The target was a KTSC domain-containing protein from Gracilibacillus, possibly a single domain of it.

Target sequence: MMKTTTFNRQLWELNSFDSISYDKEKKLLCIYFFNGITLEFHSISEEIIFQFILETNKEGFIEERLKTTFPFHEVTCPSSVHLNM

Starting antibody Fv, with heavy (H:) and light (L:) chains each numbered sequentially: VH: DVQLQESGPSLVKPSQTLSLTCSVTGDPIRIELGSWIRKFPGNRLEYMGFVTSSGWTYYNPSLKSRISITRDTSKNQYYLDLNSVTTEDTATYYCANGPIEYWGQGTLVTVSA VL: DIVLTQSPATLSVTPGNSVSLSCRASQSIGKRLHWYQQKSHESPRLLIKYASKLESGIPSRFSGSGSGTDFTLSINSVETEDFGMYFCQQGQSSLYTFGGGTKLEIK

This is the structural model for those sequences.
Amino acid sequence: MMKTTTFNRQLWELNSFDSISYDKEKKLLCIYFFNGITLEFHSISEEIIFQFILETNKEGFIEERLKTTFPFHEVTCPSSVHLNM
Amino acid sequence: DVQLQESGPSLVKPSQTLSLTCSVTGDPIRIELGSWIRKFPGNRLEYMGFVTSSGWTYYNPSLKSRISITRDTSKNQYYLDLNSVTTEDTATYYCANGPIEYWGQGTLVTVSA
Amino acid sequence: DIVLTQSPATLSVTPGNSVSLSCRASQSIGKRLHWYQQKSHESPRLLIKYASKLESGIPSRFSGSGSGTDFTLSINSVETEDFGMYFCQQGQSSLYTFGGGTKLEIK
């Protein structure tokens, strides 16, 4: 079951993302960046999610802990919403 | 600024459920993370767990069969329920928000016959 | 569980002198160690996060150092308002744990 959490940008001083989704059974973490890229991290235990939720430097956690420790890949989701130009 | 305030009974009998409320006020009012921590006589601090704005919970394994942490976003409140208390649960209970930067004033709960 | 051992349990100091408080972790926690101050009848107050990052509004006489398992909180030229309890807390695991505290008292 996928659960989604949105963080307060001002409280956490976030510049690149504010939403994540986690599926405990699949051990899948998705991070939704404002530039339209989604990072999918695999083999993510609940413990890592709890550490991320508690982390005050979340963007640093992504770069220094998640990307260096766990397998991940980029997903670019095509979206018709950005076509309203 | 965020302000947190614990409320609930100061005396609970053994075997009953200890129930506390954390009320959060200030700007911003949005509640992302509610934690409970307790301080025993003798200054030992114990992290009890947290609940997120989406309802995701973490509980200290030593309490997992007795603890429930819940929230009501419409009231900006978090709740602690600790079942089957004993005198060893006598402590000052604190709620906290964010990465444990803001603490409530604490409320002493005594478990006694 | 990650056990944090603080020493000494009590530290007596004359105002104006400097002190160092120790916190040791039972396993490596990187720099995920935080320091709190609790004065009598007050809530804990965050002083230092991530071993060495001074929290906003905390006097510069406070500093922290260390990584891995061995951490130090230093207070340069202790002032009378600094007396009270000091706790370390690890943020490496989701089960946050605290040290037993060091009481800083007037000599």

Every structure and binding outcome here came from computational prediction, and none was measured.

Round 1 tested H:Gly55Ala against the starting design, the initial reference, and the mutation was predicted to be harmless. Neither glycine nor alanine made steady contact with the target from this CDR-H2 position. Next door, H:Trp56 picked up packing against target Thr5, while L:Tyr50 lost a hydrogen bond to the backbone of target Thr56. With no net benefit, the glycine stayed.

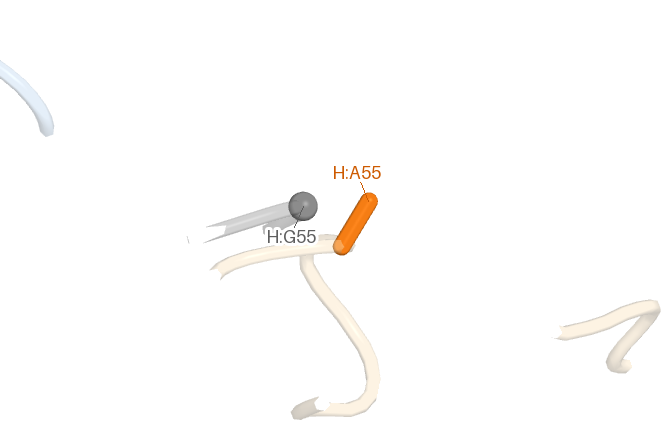
H:Gly55Ala, with the old residue in gray and the new in orange; target residues, blue in these close-ups, are too distant to appear. These views use one predicted model apiece and draw its polar contacts as dashes; a bond that most other predictions lack is treated as absent in the text.

In round 2, H:Glu101Ser left predicted binding about the same. The CDR-H3 glutamate had only grazed target Thr56, and serine made no lasting contact. The negative charge apparently contributed little here, and the reference was unchanged.

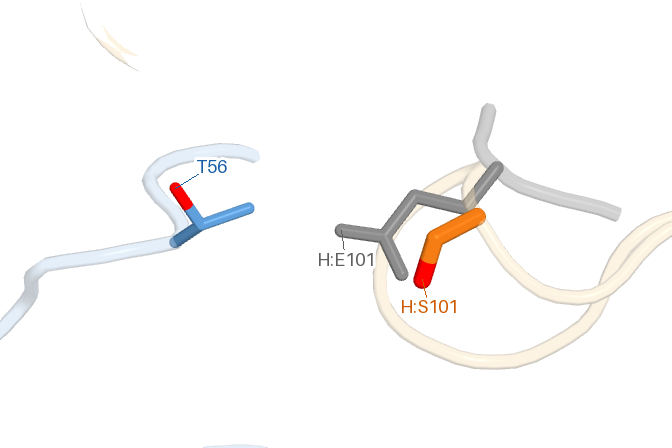
H:Glu101Ser beside target Thr56.

Round 3 combined H:Phe50Leu/H:Ser54Val/L:Ser93Asp/L:Tyr96Ile, and the design was predicted to bind worse. No reliable pose emerged, so only the old contacts offered clues. H:Phe50 had packed against Phe50, Ile53 and Leu54, a hydrophobic patch on a target helix, and L:Tyr96 had also covered that leucine. H:Ser54 had hydrogen-bonded to target Thr5, which a valine side chain cannot do, and L:Ser93 had brushed target Glu47 and Gln51. Smaller side chains over the patch, a lost hydroxyl or an acid near a glutamate could each have hurt.

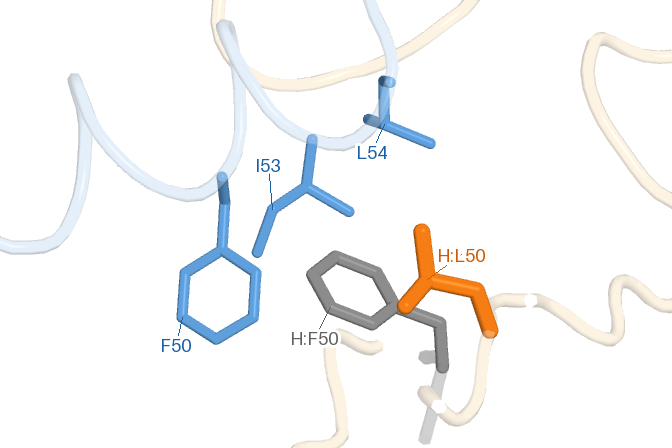
H:Phe50Leu with target Phe50, Ile53 and Leu54.

L:Tyr96Gln, in round 4, was predicted to be harmless. Glutamine packed against target Leu54 as tyrosine had, suggesting that this CDR-L3 contact did not require an aromatic ring. It offered no advantage either, so the tyrosine remained.

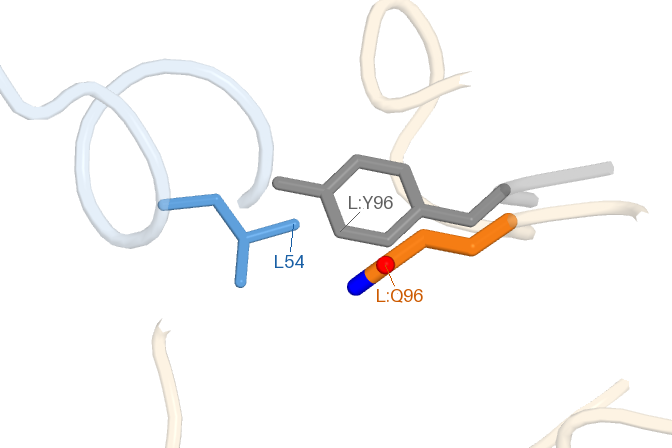
L:Tyr96Gln next to target Leu54.

Round 5 introduced H:Leu33Asn/H:Tyr58Asp/H:Glu101Asp/L:Ser93Glu, which was predicted to weaken binding greatly. The complex could not be modelled with confidence. In the reference, H:Leu33 had rested on target Ile53 and H:Tyr58 on target Phe50, whereas the other two positions made only glancing contacts. Polar or charged groups on a hydrophobic surface give up water for little return, a plausible cause, although no single mutation could be blamed.

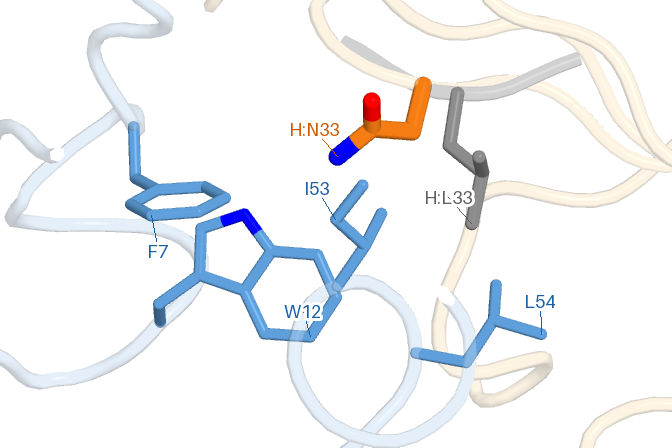
H:Leu33Asn with target Phe7, Trp12, Ile53 and Leu54.

With H:Trp56Phe in round 6, the antibody was predicted to bind worse. The CDR-H2 tryptophan had lain against Lys3 and Tyr22 on the target's strands, and the phenylalanine variant gave no dependable pose. Being aromatic seemed insufficient here, perhaps because the site needed the broader indole ring or its NH group.

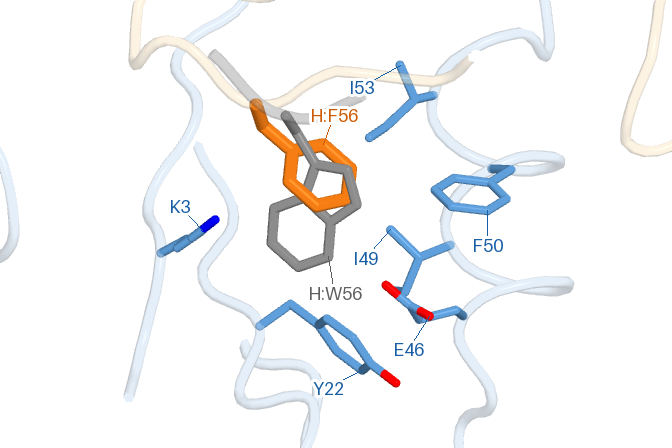
H:Trp56Phe among target Lys3, Tyr22, Ile49, Phe50 and Ile53.

Round 7 made the single mutation H:Phe50Asp, predicted to be very harmful. The ring that had covered target Phe50, Ile53 and Leu54 gave way to a short, charged side chain, and no convincing pose remained. This suggested that the helical patch needed a sizeable nonpolar partner at this position.

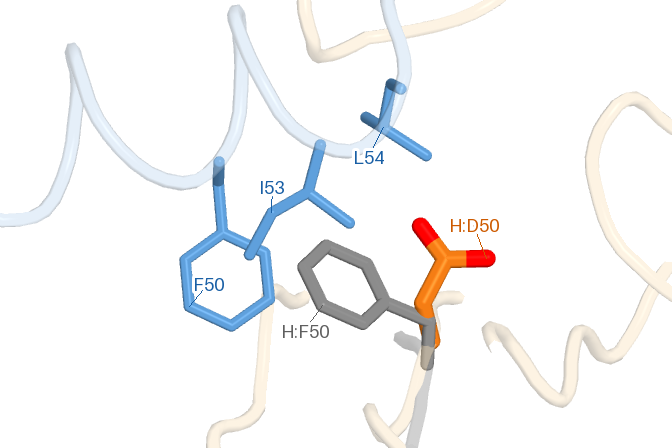
H:Phe50Asp facing target Phe50, Ile53 and Leu54.

In round 8, H:Glu32Val/H:Leu33Tyr/L:Ser94Met/L:Tyr96Phe was predicted to bind far worse. The new pose was too uncertain to interpret. H:Glu32 had packed on target Phe7 and Asn8 and hydrogen-bonded to Trp12 and the Asn8 backbone. L:Ser94 had packed on target Phe50 and bonded to Glu47 through both side chain and backbone. Valine and methionine are poor substitutes for such polar groups, and tyrosine at H:33 may have crowded target Ile53. These effects could not be separated from each other or from the loss of the L:Tyr96 hydroxyl.

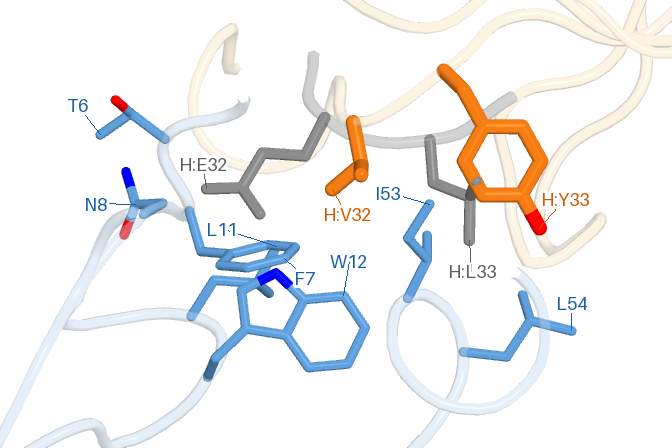
H:Glu32Val/H:Leu33Tyr with target Phe7, Asn8, Trp12 and Ile53.

Round 9 brought H:Leu33Val/H:Pro99Asn/L:Ile29Val/L:Gln92Glu, and this set was predicted to strengthen binding. In CDR-L3, L:Glu92 formed a salt bridge with target Arg65, where glutamine had made a backbone hydrogen bond to target Gln51. Other contacts thinned. H:Val33 only grazed target Ile53 and its neighbors, and H:Asn99 brushed target Leu54 and Thr56, whereas proline had packed on Trp12 and Thr56. L:Tyr50 lost hydrogen bonds to target Glu55 and the Thr56 backbone, and position L:29 stayed out of contact.

The new charge pair was the most obvious candidate for the gain, but it was never tested alone. All four mutations entered the new reference.

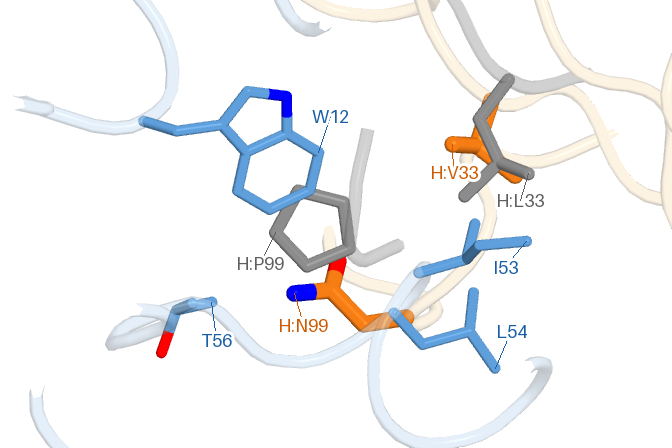
H:Pro99Asn/H:Leu33Val with target Trp12, Ile53, Leu54 and Thr56.

H:Trp56Ile, in round 10, was predicted to be harmful. In this reference the tryptophan spanned target Lys3, Ile49 and Ile53, but isoleucine reached only Ile53. Hydrophobicity alone apparently could not replace a ring wide enough to link strand and helix.

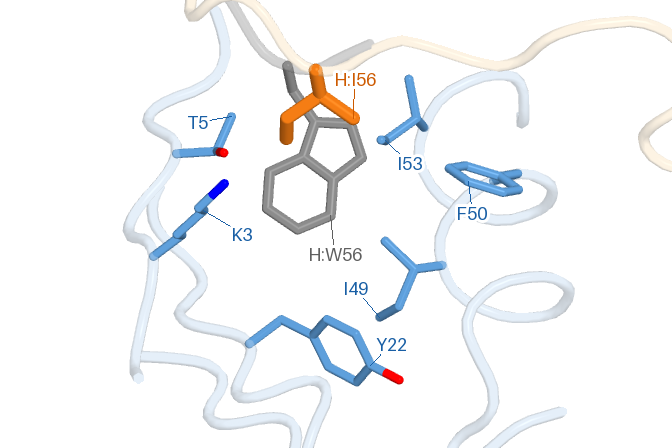
H:Trp56Ile with target Lys3, Ile49 and Ile53.

Round 11 tried H:Trp56Asn, and predicted binding weakened sharply. No trustworthy pose was found. Asparagine is both small and polar, so it probably could neither cover target Lys3, Ile49 and Ile53 nor suit their nonpolar surfaces. Its ability to donate a hydrogen bond did not rescue it.

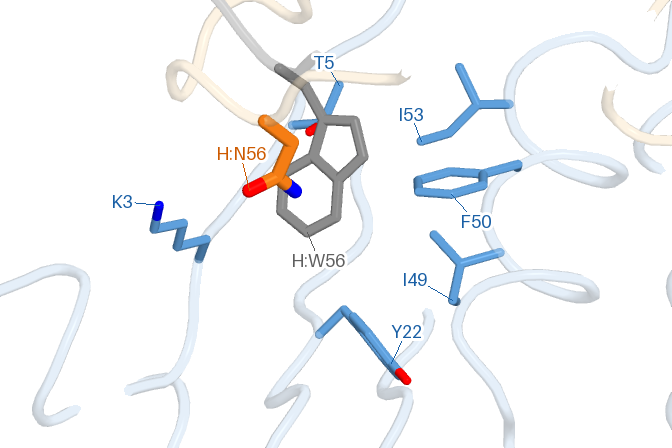
H:Trp56Asn with target Lys3, Ile49 and Ile53.

In round 12, H:Thr57Ile was predicted to be helpful. Both side chains made only marginal contact with target Phe50, but the adjacent H:Trp56 gained a hydrogen bond to target Thr5. The benefit may therefore have been indirect, with isoleucine settling CDR-H2 in a way that positioned the indole better. This design became the reference.

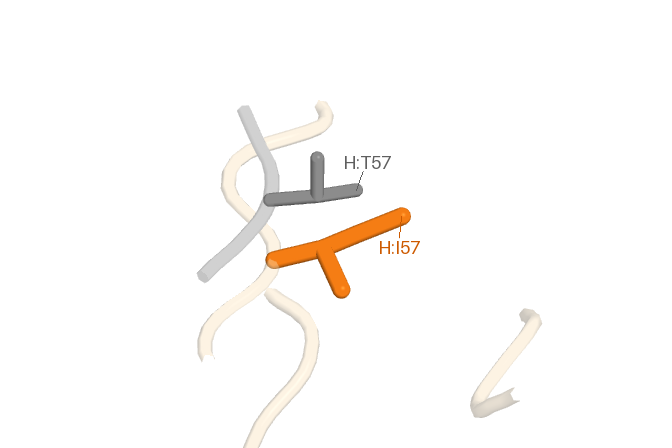
H:Thr57Ile, with no target residue near enough to be drawn.

Round 13 tested L:Ser93Thr, and the design was predicted to bind better. Threonine skimmed target Glu47 and Gln51 just as serine had, so the contacts did not explain the gain. A branched side chain might have steadied CDR-L3, though that was only conjecture. The threonine was carried into the reference.

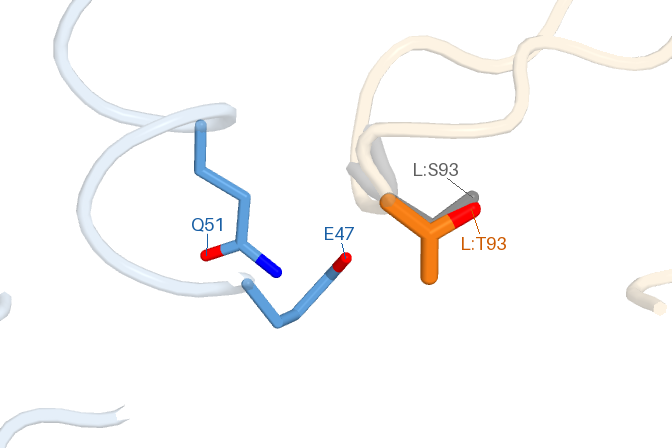
L:Ser93Thr near target Glu47 and Gln51.

H:Ile31Arg, in round 14, was predicted to weaken binding severely. Isoleucine had made no steady contact, while arginine packed on target Thr6, formed a backbone-to-backbone hydrogen bond with Asn8 and made a salt bridge with Asp18. Its neighbor H:Glu32, however, lost its hydrogen bond to the target's Asn8 backbone and both its bond to and its packing on Trp12. The new CDR-H1 contacts seemed to have come at the expense of more valuable ones.

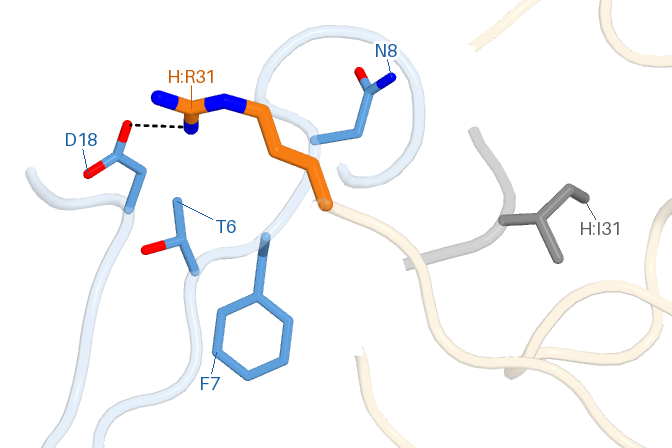
H:Ile31Arg with target Thr6, Phe7, Asn8 and Asp18, the old binder overlaid on the new pose.

Round 15 repeated H:Trp56Ile on the current reference, where it was predicted to be very harmful. By then the tryptophan packed against target Lys3, Tyr22, Ile49, Phe50 and Ile53 and hydrogen-bonded to Thr5. Isoleucine again kept only Ile53, and H:Ser54 also lost its backbone hydrogen bond to target Lys3. The penalty was larger than in round 10, plausibly because the tryptophan now had more to lose.

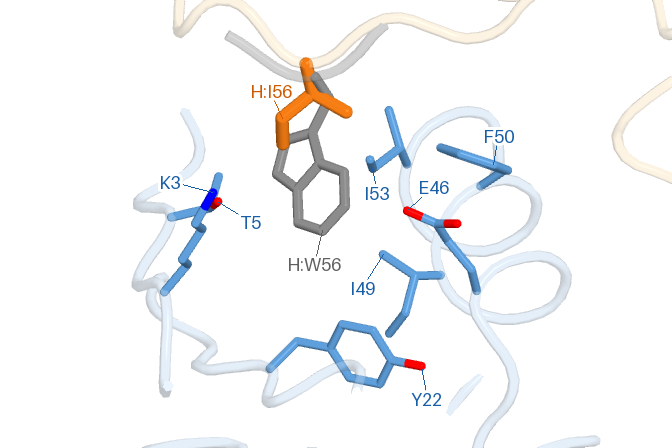
H:Trp56Ile amid target Lys3, Thr5, Tyr22, Ile49, Phe50 and Ile53.

In round 16, H:Gly34Trp/H:Trp56Ile/H:Ile57Thr/L:Glu55Leu was predicted to bind much worse. Positions H:34 and L:55 had no steady target contact before or after, and H:57 still only brushed target Phe50. H:Ile56 packed on target Lys3 and Ile53 but missed the tryptophan's other partners. H:Ser54 again lost its bond to target Lys3, and H:Glu32 shifted its packing from target Trp12 to Phe7 and Asn8. Given round 15, removing the tryptophan could have accounted for the decline, and the other mutations did not make up for it.

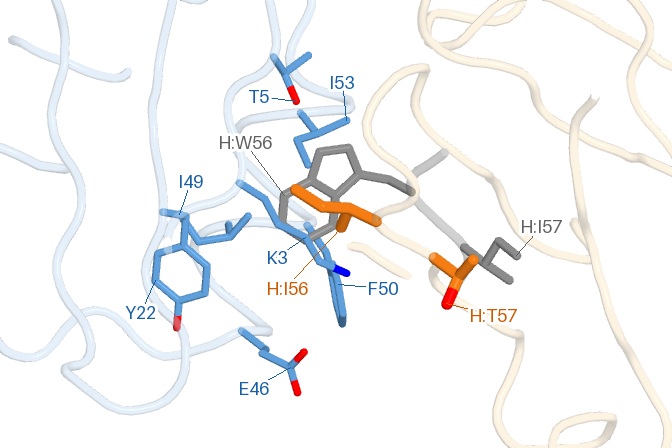
H:Trp56Ile/H:Ile57Thr with target Lys3, Thr5, Tyr22, Phe50 and Ile53.

Round 17 made L:Ser94Arg, with a large predicted loss of binding. Arginine kept the backbone hydrogen bond to target Glu47 and the packing on target Phe50, and it replaced the serine's side-chain bond with a salt bridge and packing against Glu47. Elsewhere, H:Phe50 lost its packing on target Ile53. The long side chain may have disturbed the fit over the hydrophobic patch, a cost that complementary charge did not repay.

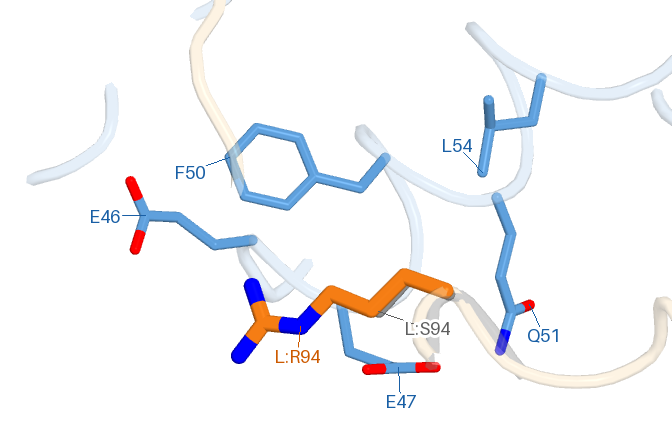
L:Ser94Arg with target Glu46, Glu47, Phe50, Gln51 and Leu54.

For round 18, H:Ser54Arg/H:Ile57Leu/L:Tyr50Phe/L:Ser94Ile was predicted to be strongly harmful. No credible pose was obtained. The set removed the hydroxyl of L:Tyr50, which had hydrogen-bonded to target Glu55 and Thr56, and that of L:Ser94, which had bonded to target Glu47. It also put a bulky cation at H:54, whose backbone had bonded to target Lys3, and replaced the isoleucine gained in round 12. Any of these could have contributed.

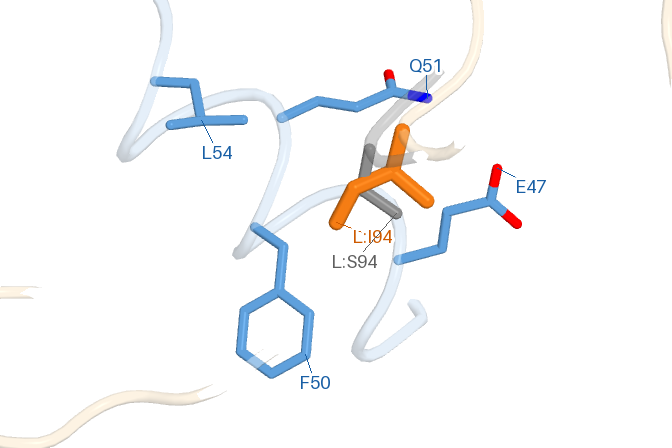
L:Ser94Ile with target Glu47, Phe50, Gln51 and Leu54.

The best design overall was the reference from round 13, carrying H:Leu33Val/H:Thr57Ile/H:Pro99Asn/L:Ile29Val/L:Gln92Glu/L:Ser93Thr. It was predicted to bind far better than the starting antibody, with moderate confidence in the modelled interface.

Its sequences were: VH: DVQLQESGPSLVKPSQTLSLTCSVTGDPIRIEVGSWIRKFPGNRLEYMGFVTSSGWIYYNPSLKSRISITRDTSKNQYYLDLNSVTTEDTATYYCANGNIEYWGQGTLVTVSA VL: DIVLTQSPATLSVTPGNSVSLSCRASQSVGKRLHWYQQKSHESPRLLIKYASKLESGIPSRFSGSGSGTDFTLSINSVETEDFGMYFCQQGETSLYTFGGGTKLEIK

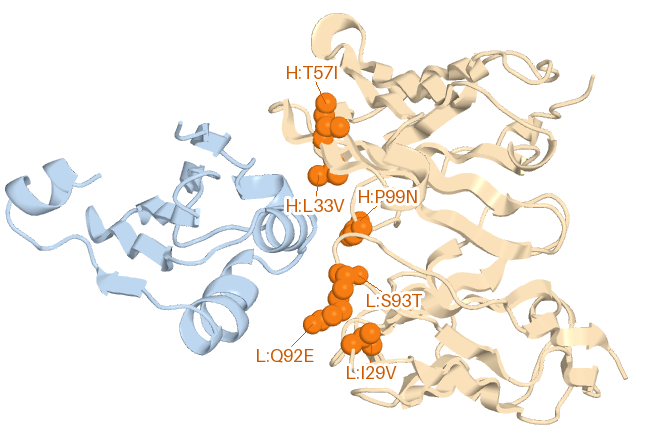
The whole final complex, with the target in pale blue, the binder in pale orange and side chains that differ from the start as orange spheres.

The predictions favored aromatic cover for the target's hydrophobic helix face. H:Phe50 lay over target Phe50, Ile53 and Leu54, supported by H:Tyr58 on target Phe50 and by L:Tyr96, where glutamine also served, on Leu54. The clearest preference was for tryptophan at H:56, linking that helix to target Lys3, Thr5 and Tyr22. Phenylalanine, isoleucine and asparagine all fell short.

Around this core, the favored design used well-placed polar groups: H:Glu32 against target Asn8 and Trp12, a small serine at L:94 against target Glu47, and L:Tyr50 against target Glu55 and Thr56. L:Arg32 paired with target Glu55 but also sat near the like charge of target Arg65, which L:Glu92 engaged in a salt bridge. Isoleucine at H:57 and threonine at L:93 were each predicted to help despite minimal contact with the target.

The predictions argued against shrinking H:Trp56, putting an acid at H:50 over the hydrophobic patch, and introducing arginine at H:31 or L:94, where a new salt bridge came with the loss of established contacts nearby.